# A nanobody against a ribbon-helix-helix protein, mutation by mutation

The surface this nanobody covers on its target, a ribbon-helix-helix domain-containing protein, takes in a short strand, one face of a helix and the loop leading into that helix. Every structure and binding outcome here comes from computational prediction, and none from an experiment.

Target sequence: MRTQRKRSLSIAGHRTSVSLEEPFWTGLREIAAERNLPLTALIAEIDLARAEDNLSSALRLHVLAHYRAMAGRSA

Starting nanobody: EVQLVESGGGLVQPGGSLTLSCAASGFTFSPYFMAWYRQAPGKKRELVAGILTDGKTTYADSVKGRFTISRDNAKNSVYLQMNSLRAEDTAVYYCAAFIEKDDDDRIIERYWGQGTLVTVSS

The two are predicted to dock like this:
């Protein structure tokens, strides 16, 4: 069982917490680097675009969608 | 004390061009990632283009090849050159600033401008 890592963020002046397993943090950093974004700007973009789910869920889904697309192109 | 002031919006025909400008004041400009976002009626605000402090850029897929972001640290300004404009580019465009160095649980501060309207219509 992997340990979740919690990070505190300030979004629109409100503090919030995001807990993700470390591979998802790694994935977010990789995606941000590939897009030439700071991690914090990527998180803010995902937060702005999400419809209803909590932020941790939106971030995990973003990572999953990214690597699924890469795997499809590589196959 | 921090201000981002957009200019250059207006009405333009499809296929036309516009240059948006964002003048920043009240903070040290050079260590910030600068970005343009846009929001069309009934849609969520989306990233259009961004530029890191080292000059590396990012673009939304919908604008790649048509839009170019640039920055001038001496003038505390960021620009968006928009070419080959389409009706779907109609939106309010916002300048935004994000501090780049955030490896730990630091508090993230963002600054937004008030927006400039771009209308692409015949």
């Amino acid at each position: 069982m992997r340990t979740q890592r919690k990070r505190s963020l300030s979004i629109a002046g409100h503090r919030t917490s995001v807990s993700l397993e470390e591979p998802f943090w790694t994935g977010l950093r990789e995606i941000a680097a590939e897009r030439n974004l700071p991690l914090t700007a990527l998180i803010a973009e995902i937060d702005l675009a999400r419809a209803e789910d909590n932020l941790s869920s939106a971030l995990r889904l973003h990572v999953l969608a990214h690597y699924r697309a890469m795997a499809g192109r590589s196959a | 004390e921090v201000q981002l002031v957009e200019s250059g919006g207006g009405l333009v025909q499809p296929g036309g061009s516009l240059t948006l400008s964002c003048a920043a004041s009240g903070f040290t400009f050079s260590p910030y990632f600068m970005a343009w976002y846009r929001q069309a009626p009934g849609k969520k605000r989306e990233l259009v283009a961004g530029i890191l402090t080292d000059g590396k850029t990012t673009y939304a897929d919908s604008v790649k090849g048509r839009f170019t972001i640039s920055r001038d640290n001496a003038k505390n300004s960021v620009y968006l050159q928009m070419n080959s404009l389409r009706a779907e580019d109609t939106a309010v465009y916002y300048c935004a600033a994000f501090i780049e160095k955030d490896d730990d649980d630091r508090i993230i501060e963002r600054y937004w401008g008030q927006g400039t309207l771009v209308t692409v219509s015949s």

Numbering runs sequentially along each chain and follows no antibody scheme. At the start, the binder's CDR1 and CDR2 lie over the target's Asn36 to Pro38 loop, while CDR3 reaches the strand and the helix. Each step makes one mutation in the parent sequence, meaning the best binder design up to that point.

## CDR1 and CDR2 over the target's loop

The Thr58Asn variant should bind about as well as the parent sequence. In CDR2, Thr58 hydrogen-bonds to the backbone of target Arg35 and rests against target Leu37, and asparagine does the same. Either small polar side chain apparently serves here, and the parent keeps its threonine.

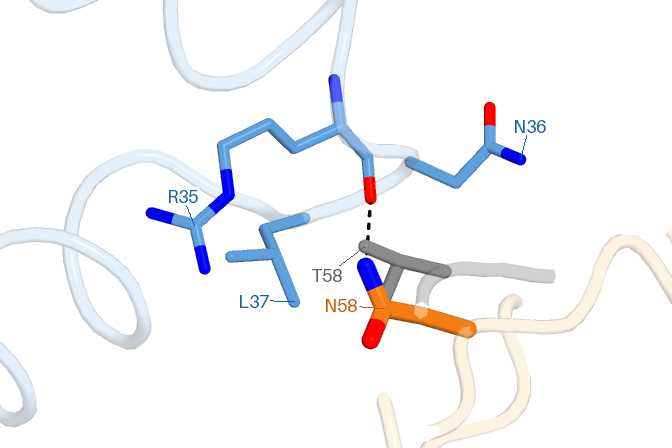
Thr58Asn beside target Arg35, Asn36 and Leu37, with the old side chain in gray, the new one in orange and target residues in blue. Throughout, dashed lines are the polar contacts of just the one model drawn; the description keeps to bonds found in a majority of the models.

Phe33Leu, compared with the parent sequence, produces looser predicted binding. This CDR1 phenylalanine covers target Leu37, Pro38 and Ala41, a nonpolar patch where the loop meets the helix. With leucine, the binder cannot be placed reliably, so there are no new contacts to read. Leucine is also hydrophobic, which suggests that its shorter, branched shape is the trouble. Phe33 stays.

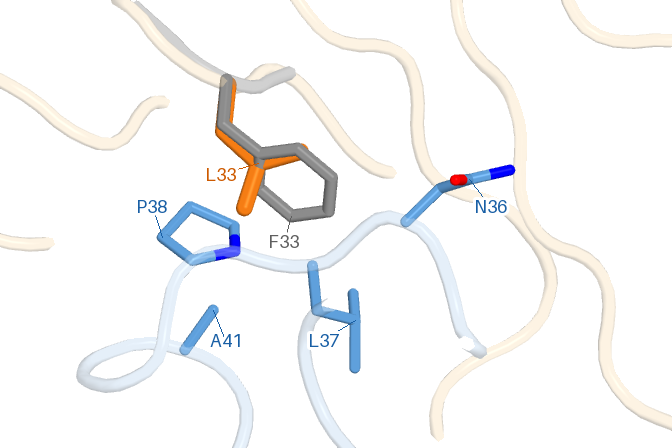
Phe33Leu laid onto the parent's pose, with target Asn36, Leu37, Pro38 and Ala41.

## CDR3 along the target's strand

Modelled in complex with the target, the Ile108Leu variant is seemingly a far stronger binder than the parent. The CDR3 isoleucine touches target Leu9 and Thr40. Leucine lies against target Arg7, Leu9 and Leu39, and its backbone hydrogen-bonds to that of target Ser8. Moving the branch one carbon away from the main chain may let CDR3 settle closer to the strand.

Nearby, binder Asp102 gains a backbone hydrogen bond to target Arg7, and binder Asp102 and Asp104 form salt bridges with target Arg29, while binder Lys56 leaves target Asn36. Leu108 is carried forward.

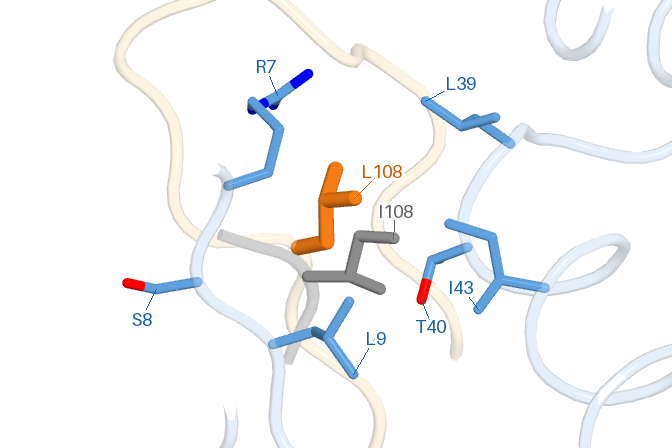
Ile108Leu with the old binder laid onto the new pose, among target Arg7, Ser8, Leu9, Leu39, Thr40 and Ile43.

The Asp102Trp variant should bind less tightly than this new parent. Tryptophan spreads over target Arg7, Leu9, Trp25, Leu39, Thr40 and Ile43, but gives up the aspartate's salt bridge to Arg29 and backbone hydrogen bond to Arg7. Binder Asp103 and Asp104 also lose their backbone hydrogen bonds to target Arg7, and Asp104 its bridge to target Arg29. The added nonpolar contact apparently does not pay for the broken polar network, so Asp102 stays.

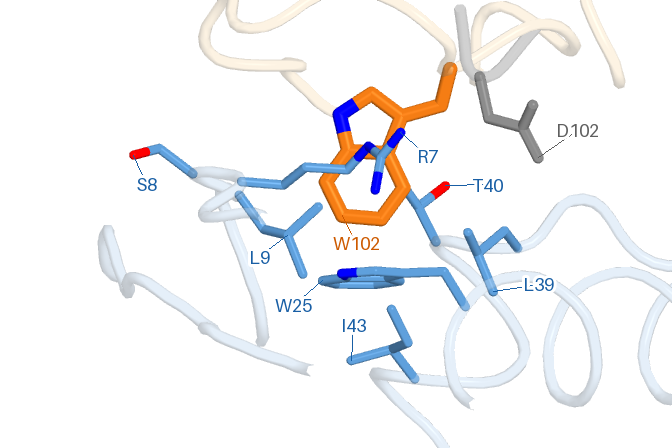
Asp102Trp with target Arg7, Leu9, Trp25, Leu39, Thr40 and Ile43.

Leu108Arg produces far looser predicted binding than the parent sequence. Leucine sits among target Leu9, Leu39 and Arg7, whereas the arginine variant finds no dependable position on the target. A likely reason is that the mutation pushes a positive charge into a largely greasy site next to another arginine. Leu108 is retained.

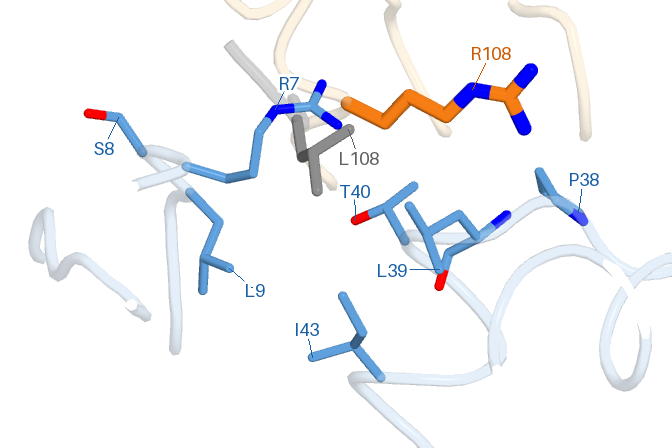
Leu108Arg laid onto the parent's pose, near target Arg7, Ser8, Leu9, Leu39, Thr40 and Ile43.

As modelled, the Glu109Gln variant appears to be a far weaker binder than the parent. The CDR3 glutamate only grazes target Thr40, yet with its neutral counterpart the arrangement of the complex becomes uncertain. The contacts do not explain this. The charge may matter to the loop's shape or to longer-range attraction, and Glu109 is kept.

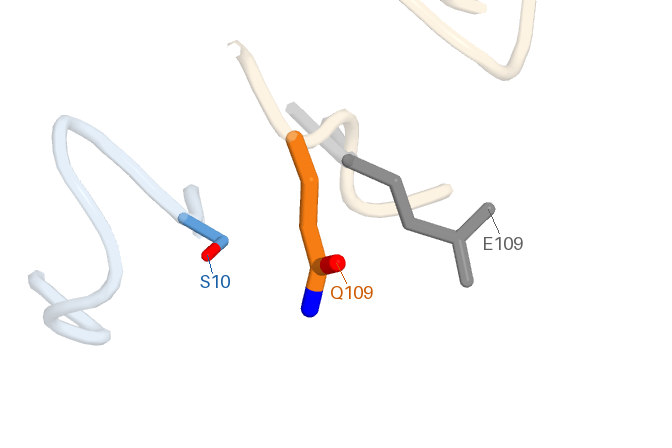
Glu109Gln beside target Ser10.

The Asp104Gly variant is expected to bind far less tightly than the parent sequence. Asp104 forms salt bridges with target Arg5 and Arg29 and a backbone hydrogen bond to target Arg7, although it also sits near the like charge of target Glu22. The glycine variant yields no trustworthy complex. Glycine removes the charge and makes the backbone more flexible, and either could be responsible. The aspartate remains.

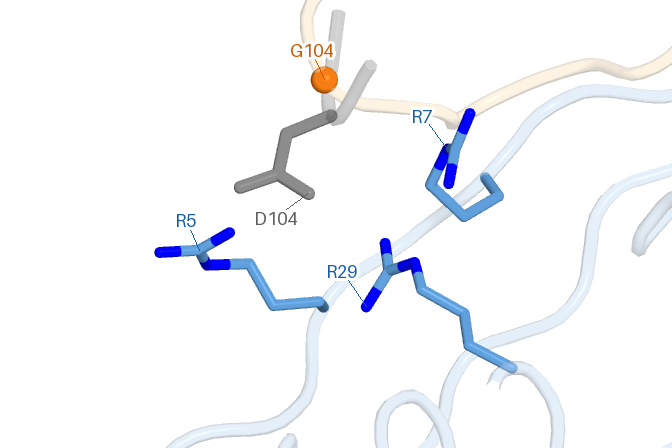
Asp104Gly laid onto the parent's pose, with target Arg5, Arg7 and Arg29.

## CDR3 between strand and helix

Arg110Trp, compared with the parent sequence, produces tighter predicted binding. Near the end of CDR3, arginine contacts target Ile11 and Ala44. Tryptophan lies along the target helix, over Thr40, Ile43, Ala44 and Asp47, and its broad ring probably covers this mostly nonpolar face better than a slender charged chain does.

The binder also shifts. Its Tyr32 meets target Pro38, its Tyr37 leaves target Leu48, and its Asp102 loses the polar links to target Arg7 and Arg29. Trp110 joins Leu108 in the parent sequence.

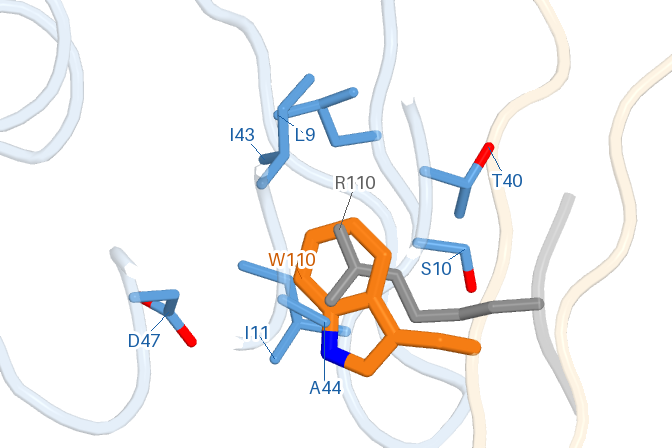
Arg110Trp with target Ile11, Thr40, Ile43, Ala44 and Asp47.

Modelled with the target, the Asp105Trp variant looks like a far weaker binder than the updated parent. Asp105 in CDR3 makes no lasting contact with the target, but once it is replaced the binder has no well-defined placement. No lost contact accounts for that, and the mutation is dropped.

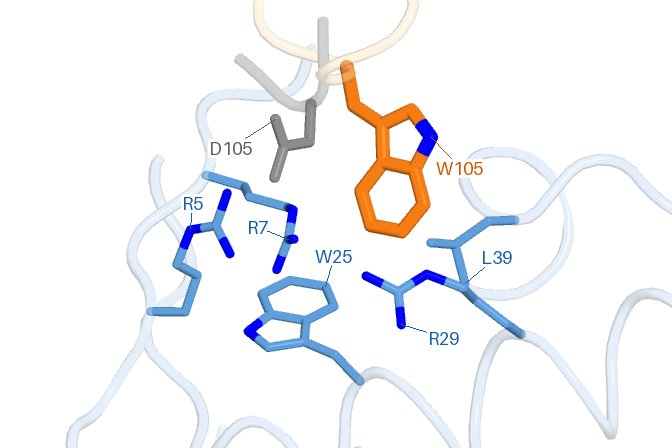
Asp105Trp with target Arg5, Arg7, Trp25, Arg29 and Leu39.

The Asp105Glu variant is predicted to bind far less tightly than the parent. Glutamate keeps the charge and adds just one methylene, yet again no reliable complex emerges. Charge alone therefore cannot explain this position. Aspartate's short side chain often stabilizes turns, and such a role within CDR3 would fit both replacements, though this is an inference. Asp105 stays.

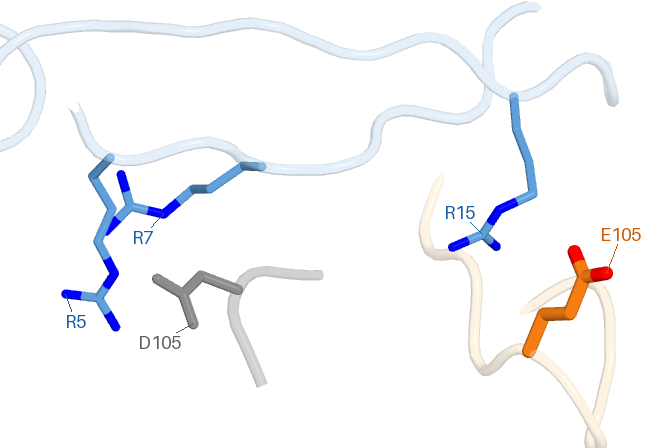
Asp105Glu laid onto the parent's pose, with target Arg5, Arg7 and Arg15.

Leu108Phe gives far looser computed binding than the parent sequence. In the parent's current pose, leucine nestles against target Thr40 and Ile43, and with phenylalanine the docking becomes unreliable. Taken with the isoleucine and arginine results, this suggests a site that selects for shape as well as hydrophobicity, where a rigid ring may not fit. Leucine remains.

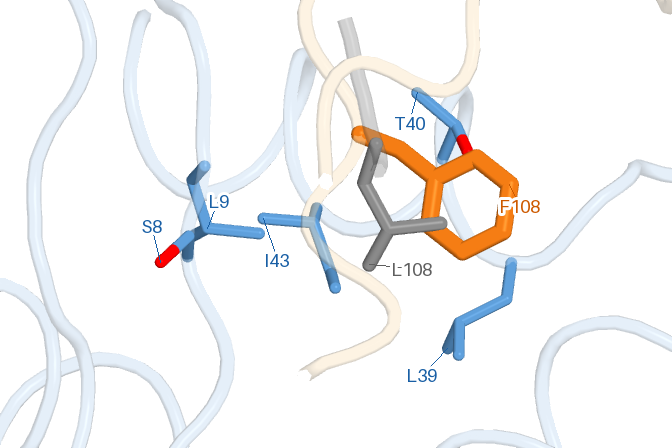
Leu108Phe laid onto the parent's pose, among target Ser8, Leu9, Leu39, Thr40 and Ile43.

The Lys101Asp variant, modelled in the complex, is seemingly a far stronger binder than the parent. Neither side chain at this CDR3 position holds a steady contact with the target, so the effect looks indirect. The pose shifts: binder Arg106 gains a backbone hydrogen bond to target Arg7, binder Ile107 settles onto target Ser8 and Leu9, and binder Tyr32 leaves target Pro38.

Reversing the charge may suit the arginine-rich surface nearby, or favor a loop shape that follows the strand more closely. Asp101 is carried forward with Leu108 and Trp110.

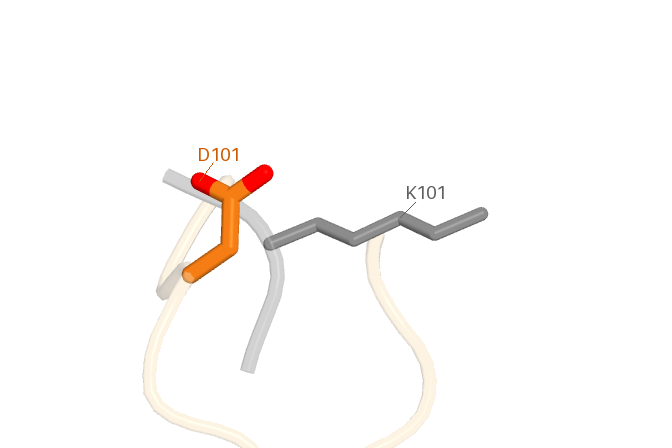
Lys101Asp, with no target residue close enough to be drawn.

The Trp110Glu variant should bind less tightly than this parent. Trp110 now covers target Ile11, Thr40, Ile43, Ala44 and Asp47, and its main chain pairs with that of target Ser10 and Ala12. Glutamate preserves the pairing and the Ile11 contact but loses the helix, and binder Tyr37 parts from target Glu45. Salt bridges from binder Asp102 and Asp104 to target Arg29 return without making up the difference. This supports helix coverage as the ring's contribution, and Trp110 is kept.

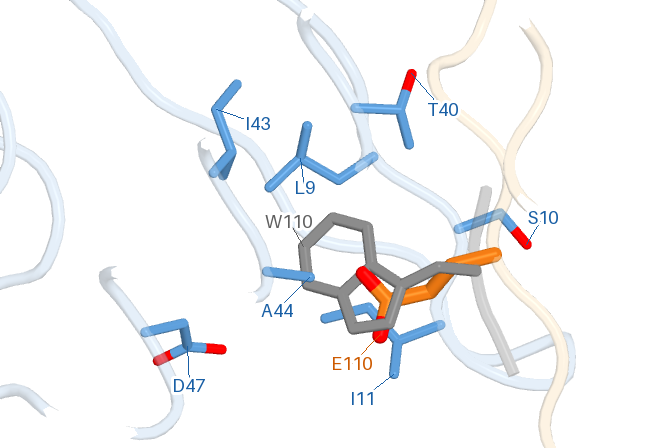
Trp110Glu with target Ser10, Ile11, Thr40, Ile43, Ala44 and Asp47.

Arg106Trp, set against the parent sequence, produces far looser predicted binding. The arginine's backbone hydrogen bond to target Arg7 gives way to tryptophan leaning on target Arg7, Trp25 and Leu39. Meanwhile binder Ile107 loses target Leu9 and Ser10, and binder Leu108 loses target Arg7. The ring seems to win its own contacts by pulling its neighbors off the strand. Arg106 stays.

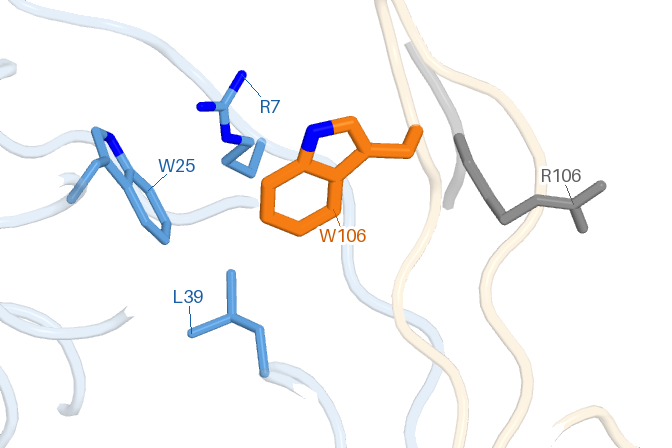
Arg106Trp with target Arg7, Trp25 and Leu39.

## The junction of loop and helix

Modelled with the target, the Thr58Ile variant seems no different from the parent as a binder. In this parent the CDR2 threonine only brushes target Arg35 and Asn36. Isoleucine rests on Asn36, while binder Leu52 picks up target Pro38 and binder Asp104 bridges to target Arg29. With asparagine tolerated earlier and isoleucine here, the position looks like a permissive edge of the interface. The parent is unchanged.

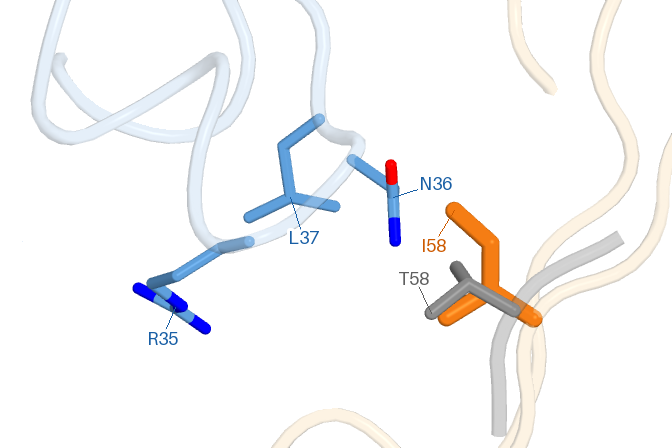
Thr58Ile beside target Arg35, Asn36 and Leu37.

The Phe33Met variant should bind about as well as the parent sequence. Methionine keeps the ring's contacts with target Leu37 and Pro38 but not Ala41, and binder Glu100 also comes against target Pro38. Being longer and more flexible than leucine, methionine may reach the patch where leucine could not. With no clear gain, Phe33 remains.

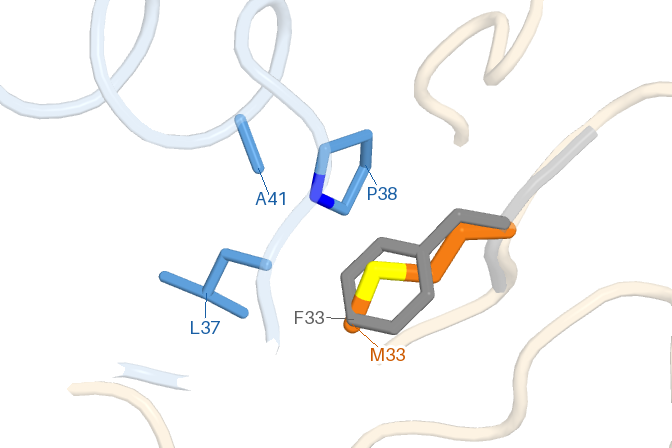
Phe33Met with target Leu37, Pro38 and Ala41.

Phe33Arg produces far looser predicted binding than the parent sequence. Of the patch that phenylalanine covers, arginine touches only target Pro38, and the binder moves. Its Arg106 loses the hydrogen bond to target Arg7 and ends up near the like charge of target Arg29, while its Ile107 comes off target Ser8 and Ser10. A charged group probably suits this nonpolar patch poorly, and the disturbance appears to spread to CDR3. The mutation is not kept.

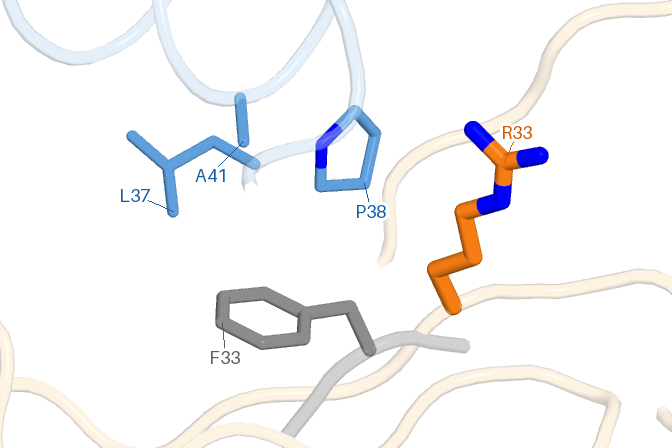
Phe33Arg with target Leu37, Pro38 and Ala41.

## The interface as a whole

The best design of the series carries Lys101Asp, Ile108Leu and Arg110Trp, and is predicted to bind far more tightly than the starting nanobody, in a confidently modelled complex.

Final sequence: EVQLVESGGGLVQPGGSLTLSCAASGFTFSPYFMAWYRQAPGKKRELVAGILTDGKTTYADSVKGRFTISRDNAKNSVYLQMNSLRAEDTAVYYCAAFIEDDDDDRILEWYWGQGTLVTVSS

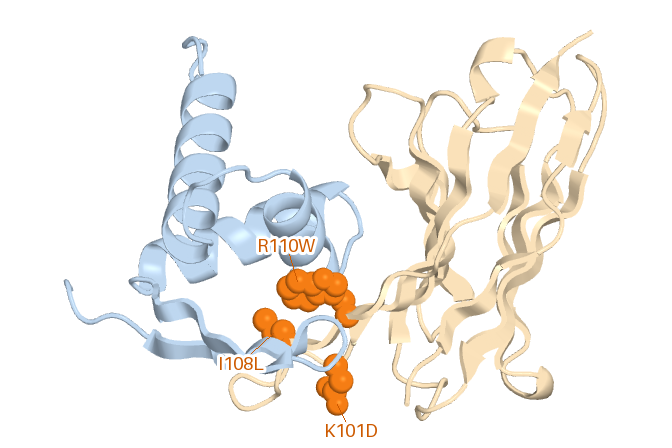
The whole final complex, with the target in pale blue, the binder in pale orange and the side chains that differ from the start as orange spheres.

The predictions favor a CDR3 that runs along the target's strand, with the backbone of binder residues 108 and 110 pairing with target Ser8, Ser10 and Ala12. At binder position 108 they prefer leucine, against target Arg7 and Leu9, over isoleucine, phenylalanine or arginine. At 110 they prefer a broad aromatic ring spanning target Ile11 and the helix from Thr40 to Asp47. At binder position 33, they favor a hydrophobic side chain with enough reach to cover target Leu37 and Pro38, either phenylalanine or methionine. Binder position 58 accepts both the polar and the nonpolar replacement tried.

The predictions also favor an acidic CDR3 near target Arg5, Arg7 and Arg29, with aspartate at binder positions 101, 102, 104 and 105 and glutamate at 109. They argue against tryptophan at binder positions 102, 105 or 106, even where it adds contact, and against arginine on the nonpolar patches. Finally, avoid assuming that a residue with little target contact is free to change, since binder positions 101, 105 and 109 all have large effects on predicted binding.